# Designing a minibinder for a META domain protein

The target is a META domain-containing protein from Tateyamaria.

Target sequence: MIRQCILAAAIVAAAACKSTAAGSGYGGPDTVWRLTTIDGAPAQAKTTLTFPNPGRIAGRAPCNSYFGPLNGTFPRFDAPAIASTRRACPDRSLESRYFAALRAAKSATRNGDTLILSDGSGRQRAVFKRAE

Starting minibinder: EDDYYFEVRRDEDGNKALYFKLRKDPEFDIEFVYYNGKMYLRIDGEESEPDADPEEVFRLMFGEEVYKEFMEEVERL

The predicted pose of the binder on its target:
Amino acid sequence: MIRQCILAAAIVAAAACKSTAAGSGYGGPDTVWRLTTIDGAPAQAKTTLTFPNPGRIAGRAPCNSYFGPLNGTFPRFDAPAIASTRRACPDRSLESRYFAALRAAKSATRNGDTLILSDGSGRQRAVFKRAE
Amino acid sequence: EDDYYFEVRRDEDGNKALYFKLRKDPEFDIEFVYYNGKMYLRIDGEESEPDADPEEVFRLMFGEEVYKEFMEEVERL
Repeated sequence: MIRQCILAAAIVAAAACKSTAAGSGYGGPDTVWRLTTIDGAPAQAKTTLTFPNPGRIAGRAPCNSYFGPLNGTFPRFDAPAIASTRRACPDRSLESRYFAALRAAKSATRNGDTLILSDGSGRQRAVFKRAE
Repeated sequence: EDDYYFEVRRDEDGNKALYFKLRKDPEFDIEFVYYNGKMYLRIDGEESEPDADPEEVFRLMFGEEVYKEFMEEVERL
């Protein structure tokens, strides 16, 4: 036999698949990034960022859903415009800071399950953890 | 690469709107709507507010060729 010897090599390839996934930049279209830090301060985990297609971002902000174009490819991050719903939002300050961070970002860094967006001065504007 | 289509809809007074829709959207149903001389953006049927000119957002997301195709259909309304 055996396809099982191939599967044993595929167990090694599964570790390589992990390396390949880590090398794919933002991950796949089903990868969800949860916000943990905004401008150096802790943030709610309910804010998300996804990359559903090349050239687009989408997600959930604290109160609203959002989407927009994404220029460039990893590690360049350039979100020149954001459209969001207009749902009632008692505390809009976190949402406003989040959108400002997305617009200010110029680059991305990924370390495993951590994604960092930085502005042109190299300051970290948003830090995310990959959702399960 | 995008799989999109156009759809004409009418308001209560018979005014036409042209919808740009994606056939598949993995998370959200995103629409661009041209109505009464303006472009609007919707997410899951809710009006959204872009922080840039809606037509420029369209061009950034789908390119100039698709934008021209859409606007030619607007002219046929």

All structures and effects on binding here come from computational predictions, and none has been measured.

## The loop leading into strand 3

We begin with D25M/P26F/E27P. Binder Asp25 has no steady contact, Pro26 grazes target Pro52, and Glu27 grazes target Thr50, Gly59 and Arg60. The modelled interaction gets weaker. Met25 meets target Arg56 and Phe26 meets target Pro52 and Ala58, but the binder shifts and its Ile43 loses target Ser65 and Tyr66. The new contacts may come at the expense of more useful ones.

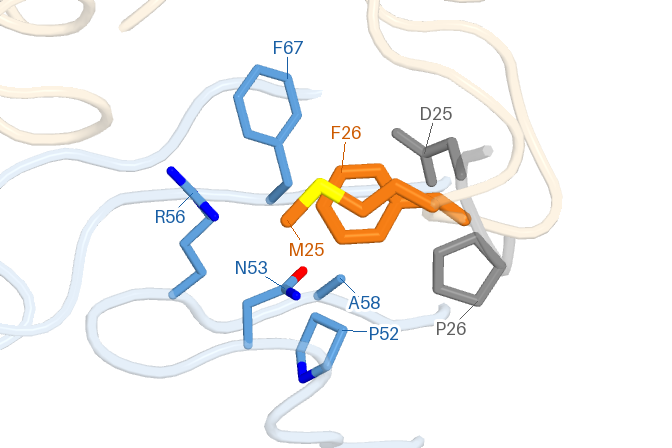
P26F and D25M near target Pro52, Arg56 and Ala58, with old side chains gray, new ones orange and target residues blue. Only one of the repeated predictions is pictured each time, with dashes for its possible hydrogen bonds; the description keeps to bonds found in a majority of the models.

D25M alone replaces that noncontacting aspartate, and is predicted to be harmful. Met25 only brushes target Asn53, while the binder moves and loses contacts with target Arg60, Ser84 and Thr85. A hydrophobic side chain seems to find little to bury itself against here.

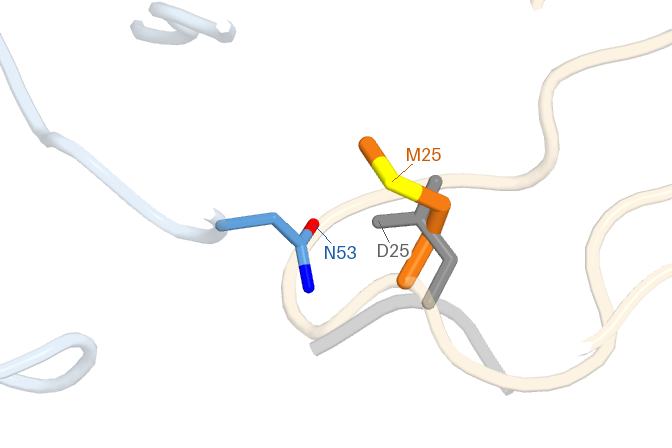
D25M beside target Asn53.

D3E/P26F/F28H changes binder Asp3, which has no steady contact, Pro26, and Phe28, which lies against target Ala58, Gly59, Arg60 and Ser65. It is predicted to strengthen binding and becomes the parent sequence. Phe26 rests on target Pro29 and Pro52, and His28 hydrogen-bonds to the backbone of target Gly59. A polar ring plausibly suits exposed backbone, though no single mutation can take the credit.

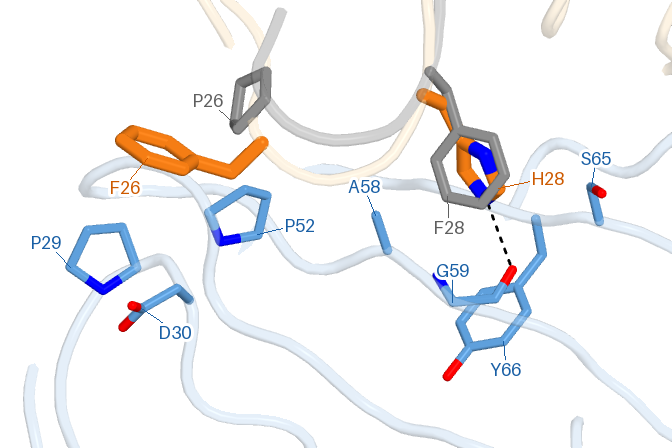
F28H and P26F near target Pro29, Pro52 and Gly59.

## The loop after strand 4 and its neighbors

In S48A, the binder serine that sits against target Ser84 loses its hydroxyl. The modelled interaction gets much stronger, and this mutant is the new parent sequence. Ala48 lightly touches target Ala83, Ser84 and Thr85, the binder repositions, and its Asp2 regains a salt bridge to target Arg56. Removing a hydroxyl that is costly to shield from water may let the loop settle better.

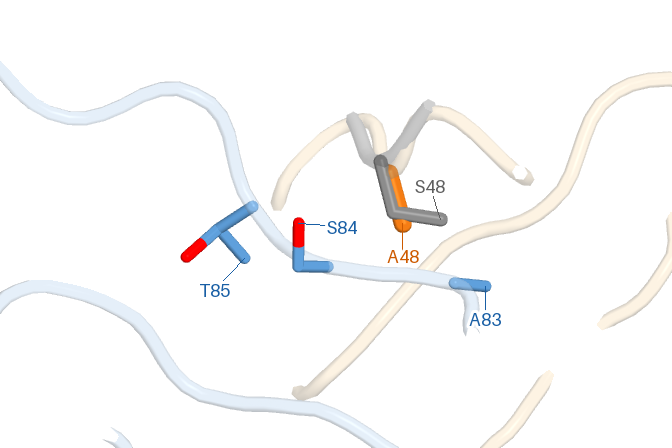
S48A beside target Ala83, Ser84 and Thr85.

Next comes E27D/E47Q/D51S. Binder Glu27 contacts target Ala58 and Gly59, and Glu47 grazes target Thr85 and Arg86. Binder Asp51 packs against target Ala81 and Ile82, hydrogen-bonds to the latter's backbone, and pairs with target Arg103. Predicted binding falls sharply. Ser51 keeps the hydrogen bonds but loses the packing and salt bridge, a likely cause, although Asp27 also gives up its packing.

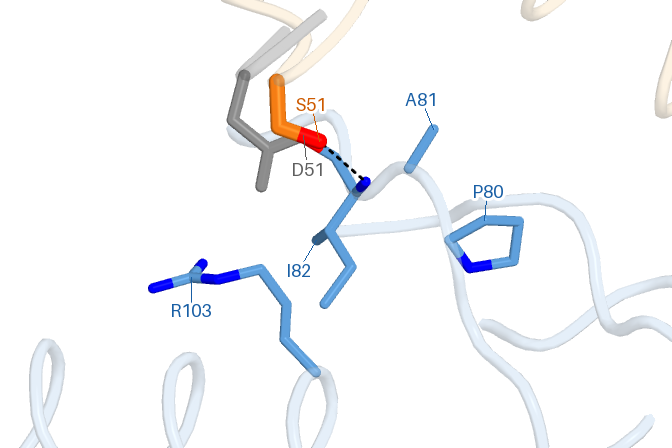
D51S near target Ala81, Ile82 and Arg103.

F6H/E65K alters two binder residues without steady target contacts. It is predicted to be harmless, and the parent sequence stays. Neither replacement engages the target, which probably explains the tolerance.

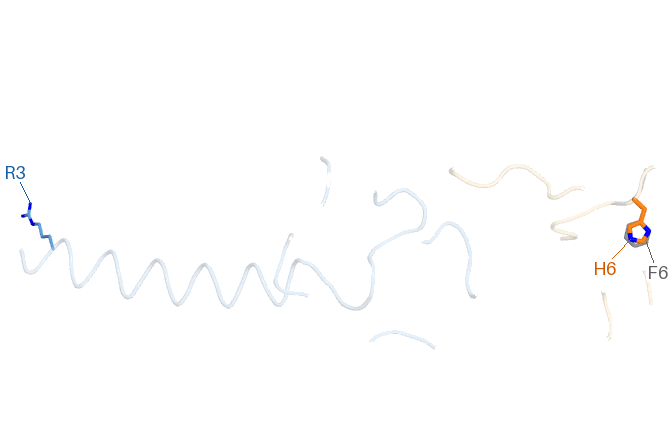
F6H with target Arg3.

F26M/A48V/F62Y changes three light contacts: binder Phe26 with target Pro52, Ala48 with target Ala83 to Thr85, and Phe62 with target Arg56. The modelled interaction gets much weaker. All three replacements pack more closely, with Val48 also reaching target Phe67. However, binder Ile43 loses target Ser84 and Thr85, and binder His28 loses its hydrogen bond. The branched valine may be crowding its neighbors.

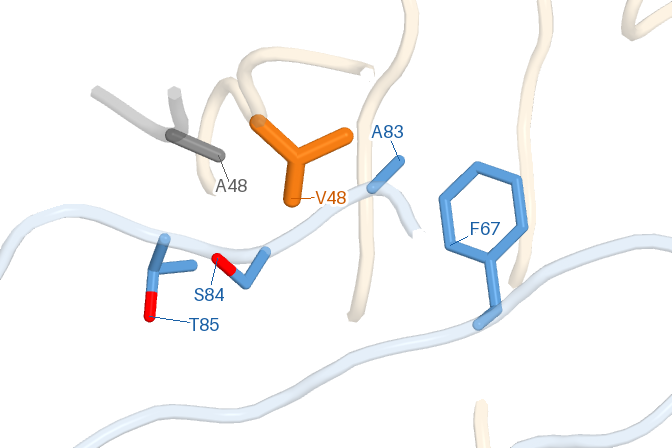
A48V among target Phe67, Ala83, Ser84 and Thr85.

## Helix 1, strand 4 and the surface around target Phe67

E27I/M61V replaces binder Glu27, on target Ala58 and Gly59, and Met61, which spans target Arg56, Phe67 and Pro69. It is predicted to be very harmful. Ile27 contacts target Thr50 instead, and Val61 no longer reaches target Phe67. Methionine's length probably matters, though either mutation could shift the binder.

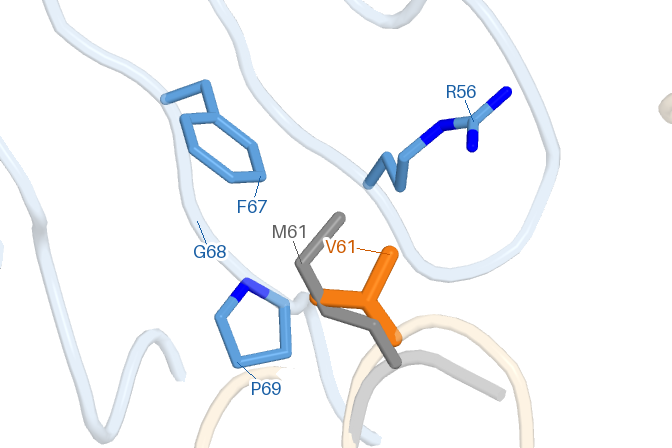
M61V facing target Arg56, Phe67 and Pro69.

I43V removes one carbon from a binder side chain touching target Ser65, Tyr66, Phe67, Ser84 and Thr85. Predicted binding weakens. Val43 keeps only target Ser65 and Phe67, suggesting that isoleucine's extra reach is needed to bridge the two stretches of target chain.

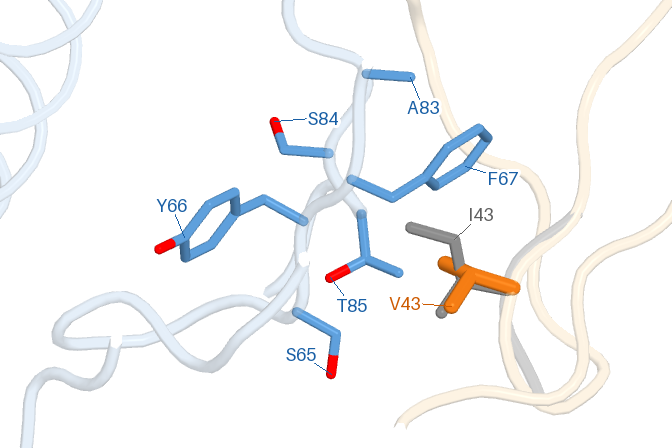
I43V near target Ser65 to Phe67 and Ala83 to Thr85.

A48L/F62R revisits binder Ala48 and Phe62, which graze target Ala83 to Thr85 and Arg56, respectively. It is predicted to weaken binding greatly, and no reliable bound arrangement emerges. Leucine may be too bulky, or the new arginine may repel target Arg56.

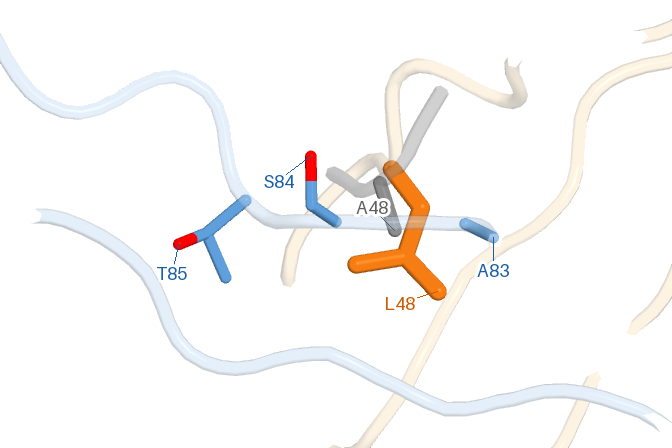
A48L beside target Ala83, Ser84 and Thr85.

D25N/A48M changes binder Asp25, now brushing target Pro52, along with Ala48. The modelled interaction is far weaker, and the binder's placement is again uncertain. Bulk at position 48 is the common suspect.

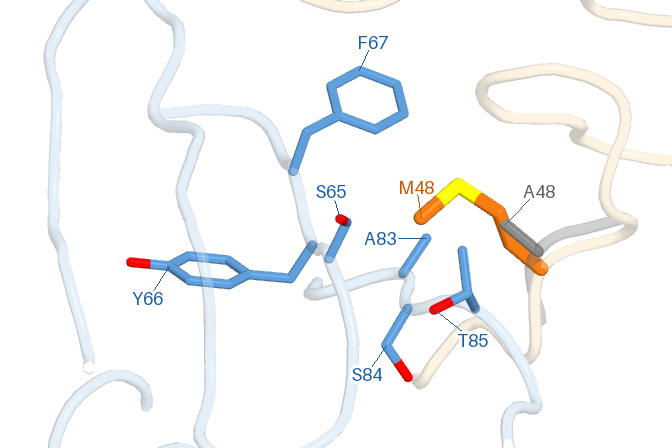
A48M near target Phe67 and Ala83 to Thr85.

E1I/M61Y replaces the binder's noncontacting Glu1 and its Met61, on target Arg56, Phe67 and Pro69. This mutant is predicted to be strongly harmful. Ile1 stays clear of the target, while Tyr61 keeps methionine's partners and adds target Gly68. The contacts do not explain the loss, though a rigid ring may fit less well than a flexible chain.

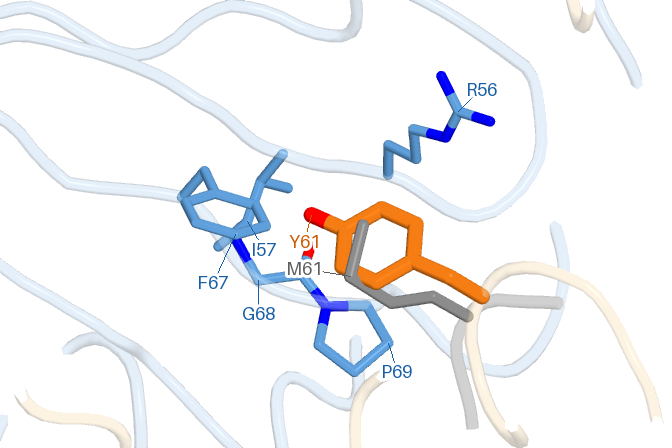
M61Y against target Arg56, Phe67, Gly68 and Pro69.

## Strand 1 and the loops

E3L/F6I/V8I changes three binder residues with no steady target contact. Predicted binding is essentially unchanged, so the parent sequence remains. The replacements only skim the target's N-terminal segment, which apparently contributes little.

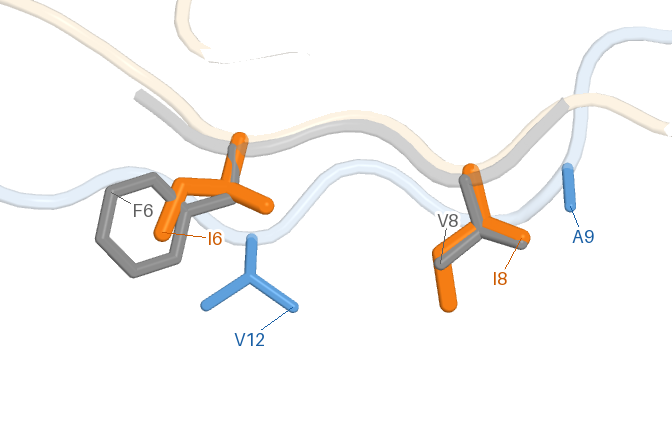
F6I and V8I with target Ala9 and Val12.

In Y5F/D25N/E46K, binder Tyr5 has no steady contact, Asp25 brushes target Pro52, and Glu46 rests on target Thr85 while forming a salt bridge with target Arg87. The modelled interaction gets weaker. Phe5 and Asn25 make no lasting contacts, but Lys46 puts a positive charge beside target Arg87. Trading attraction for repulsion is the likeliest cause.

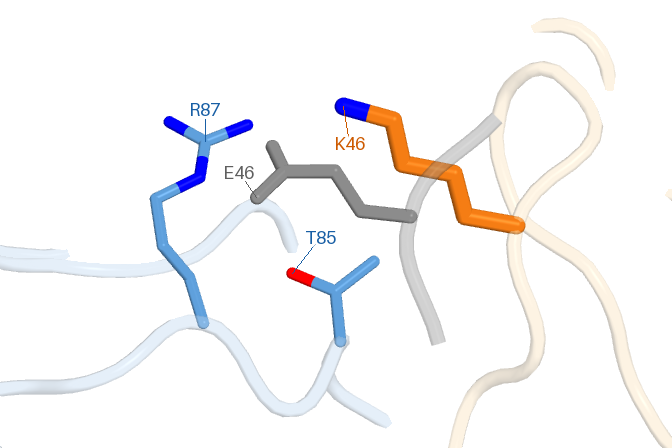
E46K near target Thr85 and Arg87.

E7I/A48L pairs a change at noncontacting binder Glu7 with one at Ala48, beside target Ala83 to Thr85. Predicted binding drops steeply, with no dependable placement. Every residue larger than serine tried at position 48 has accompanied a large loss. This suggests limited room, although none was tried alone.

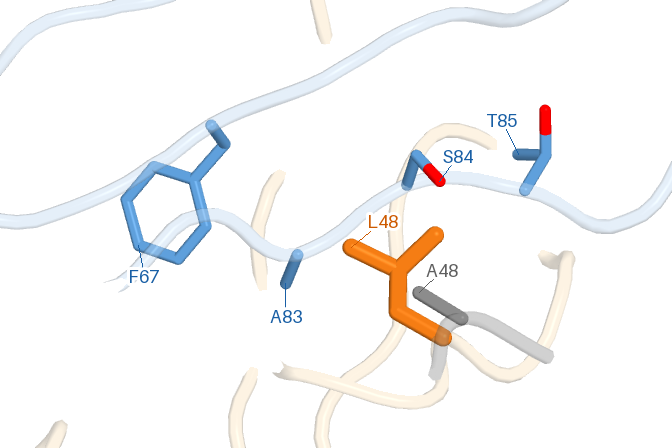
A48L near target Phe67 and Ala83 to Thr85.

## Where helix 1 and the loops meet the target

I43V/D51Y/L60M shortens binder Ile43 at target Phe67, removes Asp51's charge beside target Arg103, and replaces Leu60 on target Pro69 and Pro80. It is predicted to be severely harmful, and the complex cannot be modelled with confidence. I43V alone costs less, so the other mutations probably add to the damage, perhaps through the missing salt bridge.

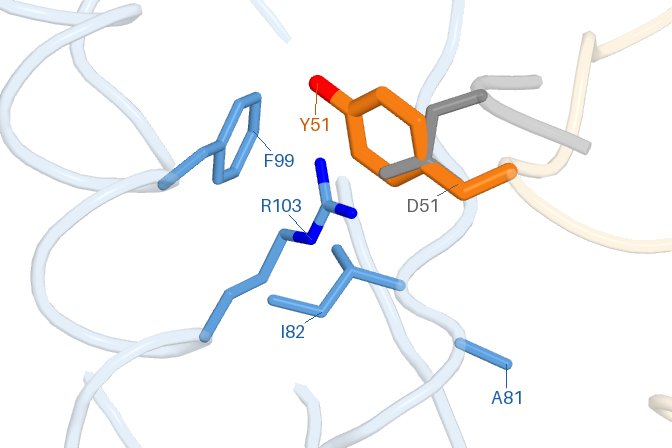
D51Y near target Ala81, Ile82, Phe99 and Arg103.

E27P/V57F changes binder Glu27, on target Ala58 and Gly59, and Val57, which just reaches target Pro69 and Ala81. The modelled interaction gets stronger, and both mutations enter the parent sequence. The binder shifts, with Pro27 on target Pro52 and Ala58, and Phe57 covering target Phe67 to Pro69 and Ala81 to Ala83. The ring likely fills hydrophobic space that valine left open. Proline may also help, although it appeared in an earlier mutant with weaker predicted binding.

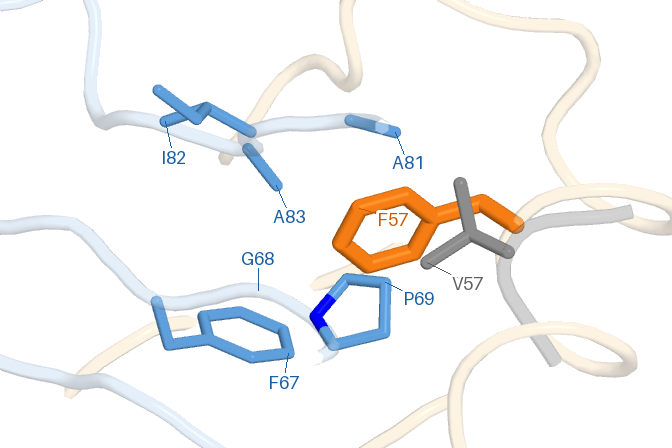
V57F between target Phe67 to Pro69 and Ala81 to Ala83.

I43N/P50W replaces binder Ile43, with its broad contact around target Phe67, and Pro50, on target Ala83. Predicted binding weakens greatly. Trp50 spreads over target Phe67 and Ala83 to Thr85, but Asn43 only grazes target Ser65 and Thr85. The added ring seemingly cannot make up for a polar residue in the hydrophobic center, and may itself crowd it.

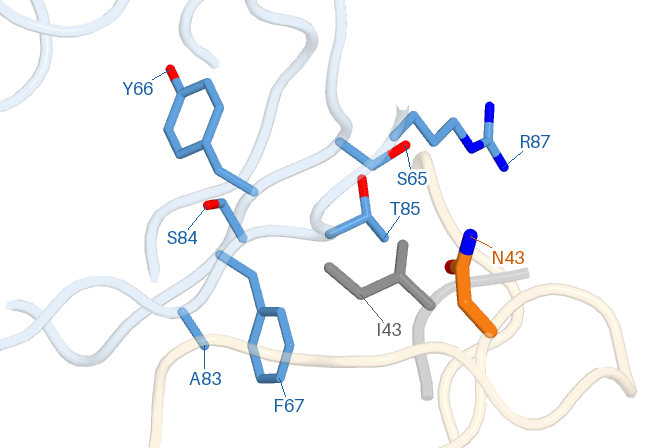
I43N near target Ser65, Phe67 and Thr85.

E49M/P50V changes binder Pro50, on target Ala83, and Glu49, which has a backbone hydrogen bond to target Ser84 and a salt bridge to target Arg86. It is predicted to be very harmful. Met49 keeps the hydrogen bond but not the salt bridge. Val50 still touches target Ala83, yet binder Asp51 loses its backbone-to-backbone bond with target Ile82. Both the charge and proline's rigidity may hold this loop in place.

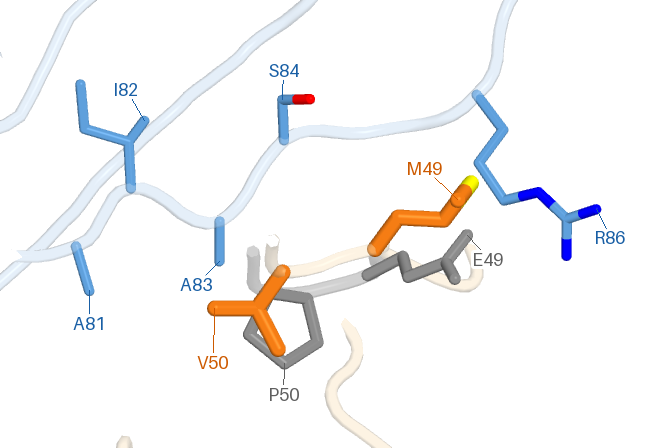
E49M and P50V near target Ile82, Ala83, Ser84 and Arg86.

## What this target wants from a binder

The best design carries D3E/P26F/E27P/F28H/S48A/V57F. Its interface is modelled with confidence, and it is predicted to bind much more strongly than the start.

Final sequence: EDEYYFEVRRDEDGNKALYFKLRKDFPHDIEFVYYNGKMYLRIDGEEAEPDADPEEFFRLMFGEEVYKEFMEEVERL

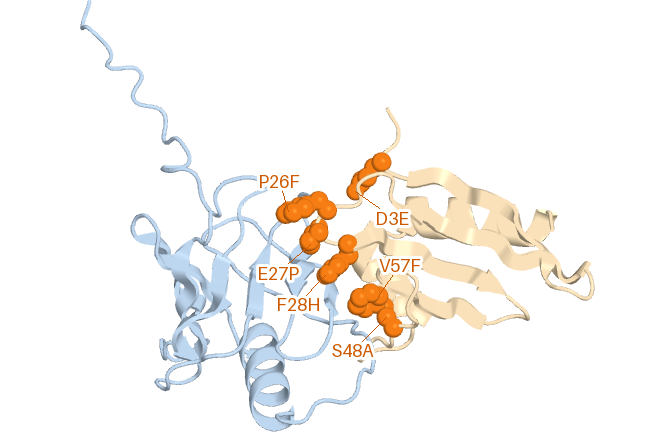
The final complex, with the target pale blue, the binder pale orange and side chains that differ from the start as orange spheres.

The predictions favor a hydrophobic cluster around target Phe67, made of binder Ile30, Phe32, Leu41, Ile43, Phe57 and Met61. Shape matters within it: isoleucine at 43, an aromatic ring at 57 and a long, flexible chain at 61 fare best. At one edge, binder Phe26, Pro27 and His28 form a favored combination, with histidine bonding to the backbone of target Gly59.

Along the other edge, the predictions favor acidic binder residues at 46, 49 and 51, facing target Arg87, Arg86 and Arg103. Small Ala48 and rigid Pro50 appear to help this loop pair its backbone with target Ile82 and Ser84.

The predictions argue against bulk at binder position 48, shorter or polar residues at 43, methionine at 25, and neutralizing or reversing those three acids. Extra contacts alone do not ensure stronger predicted binding, especially when they displace existing ones.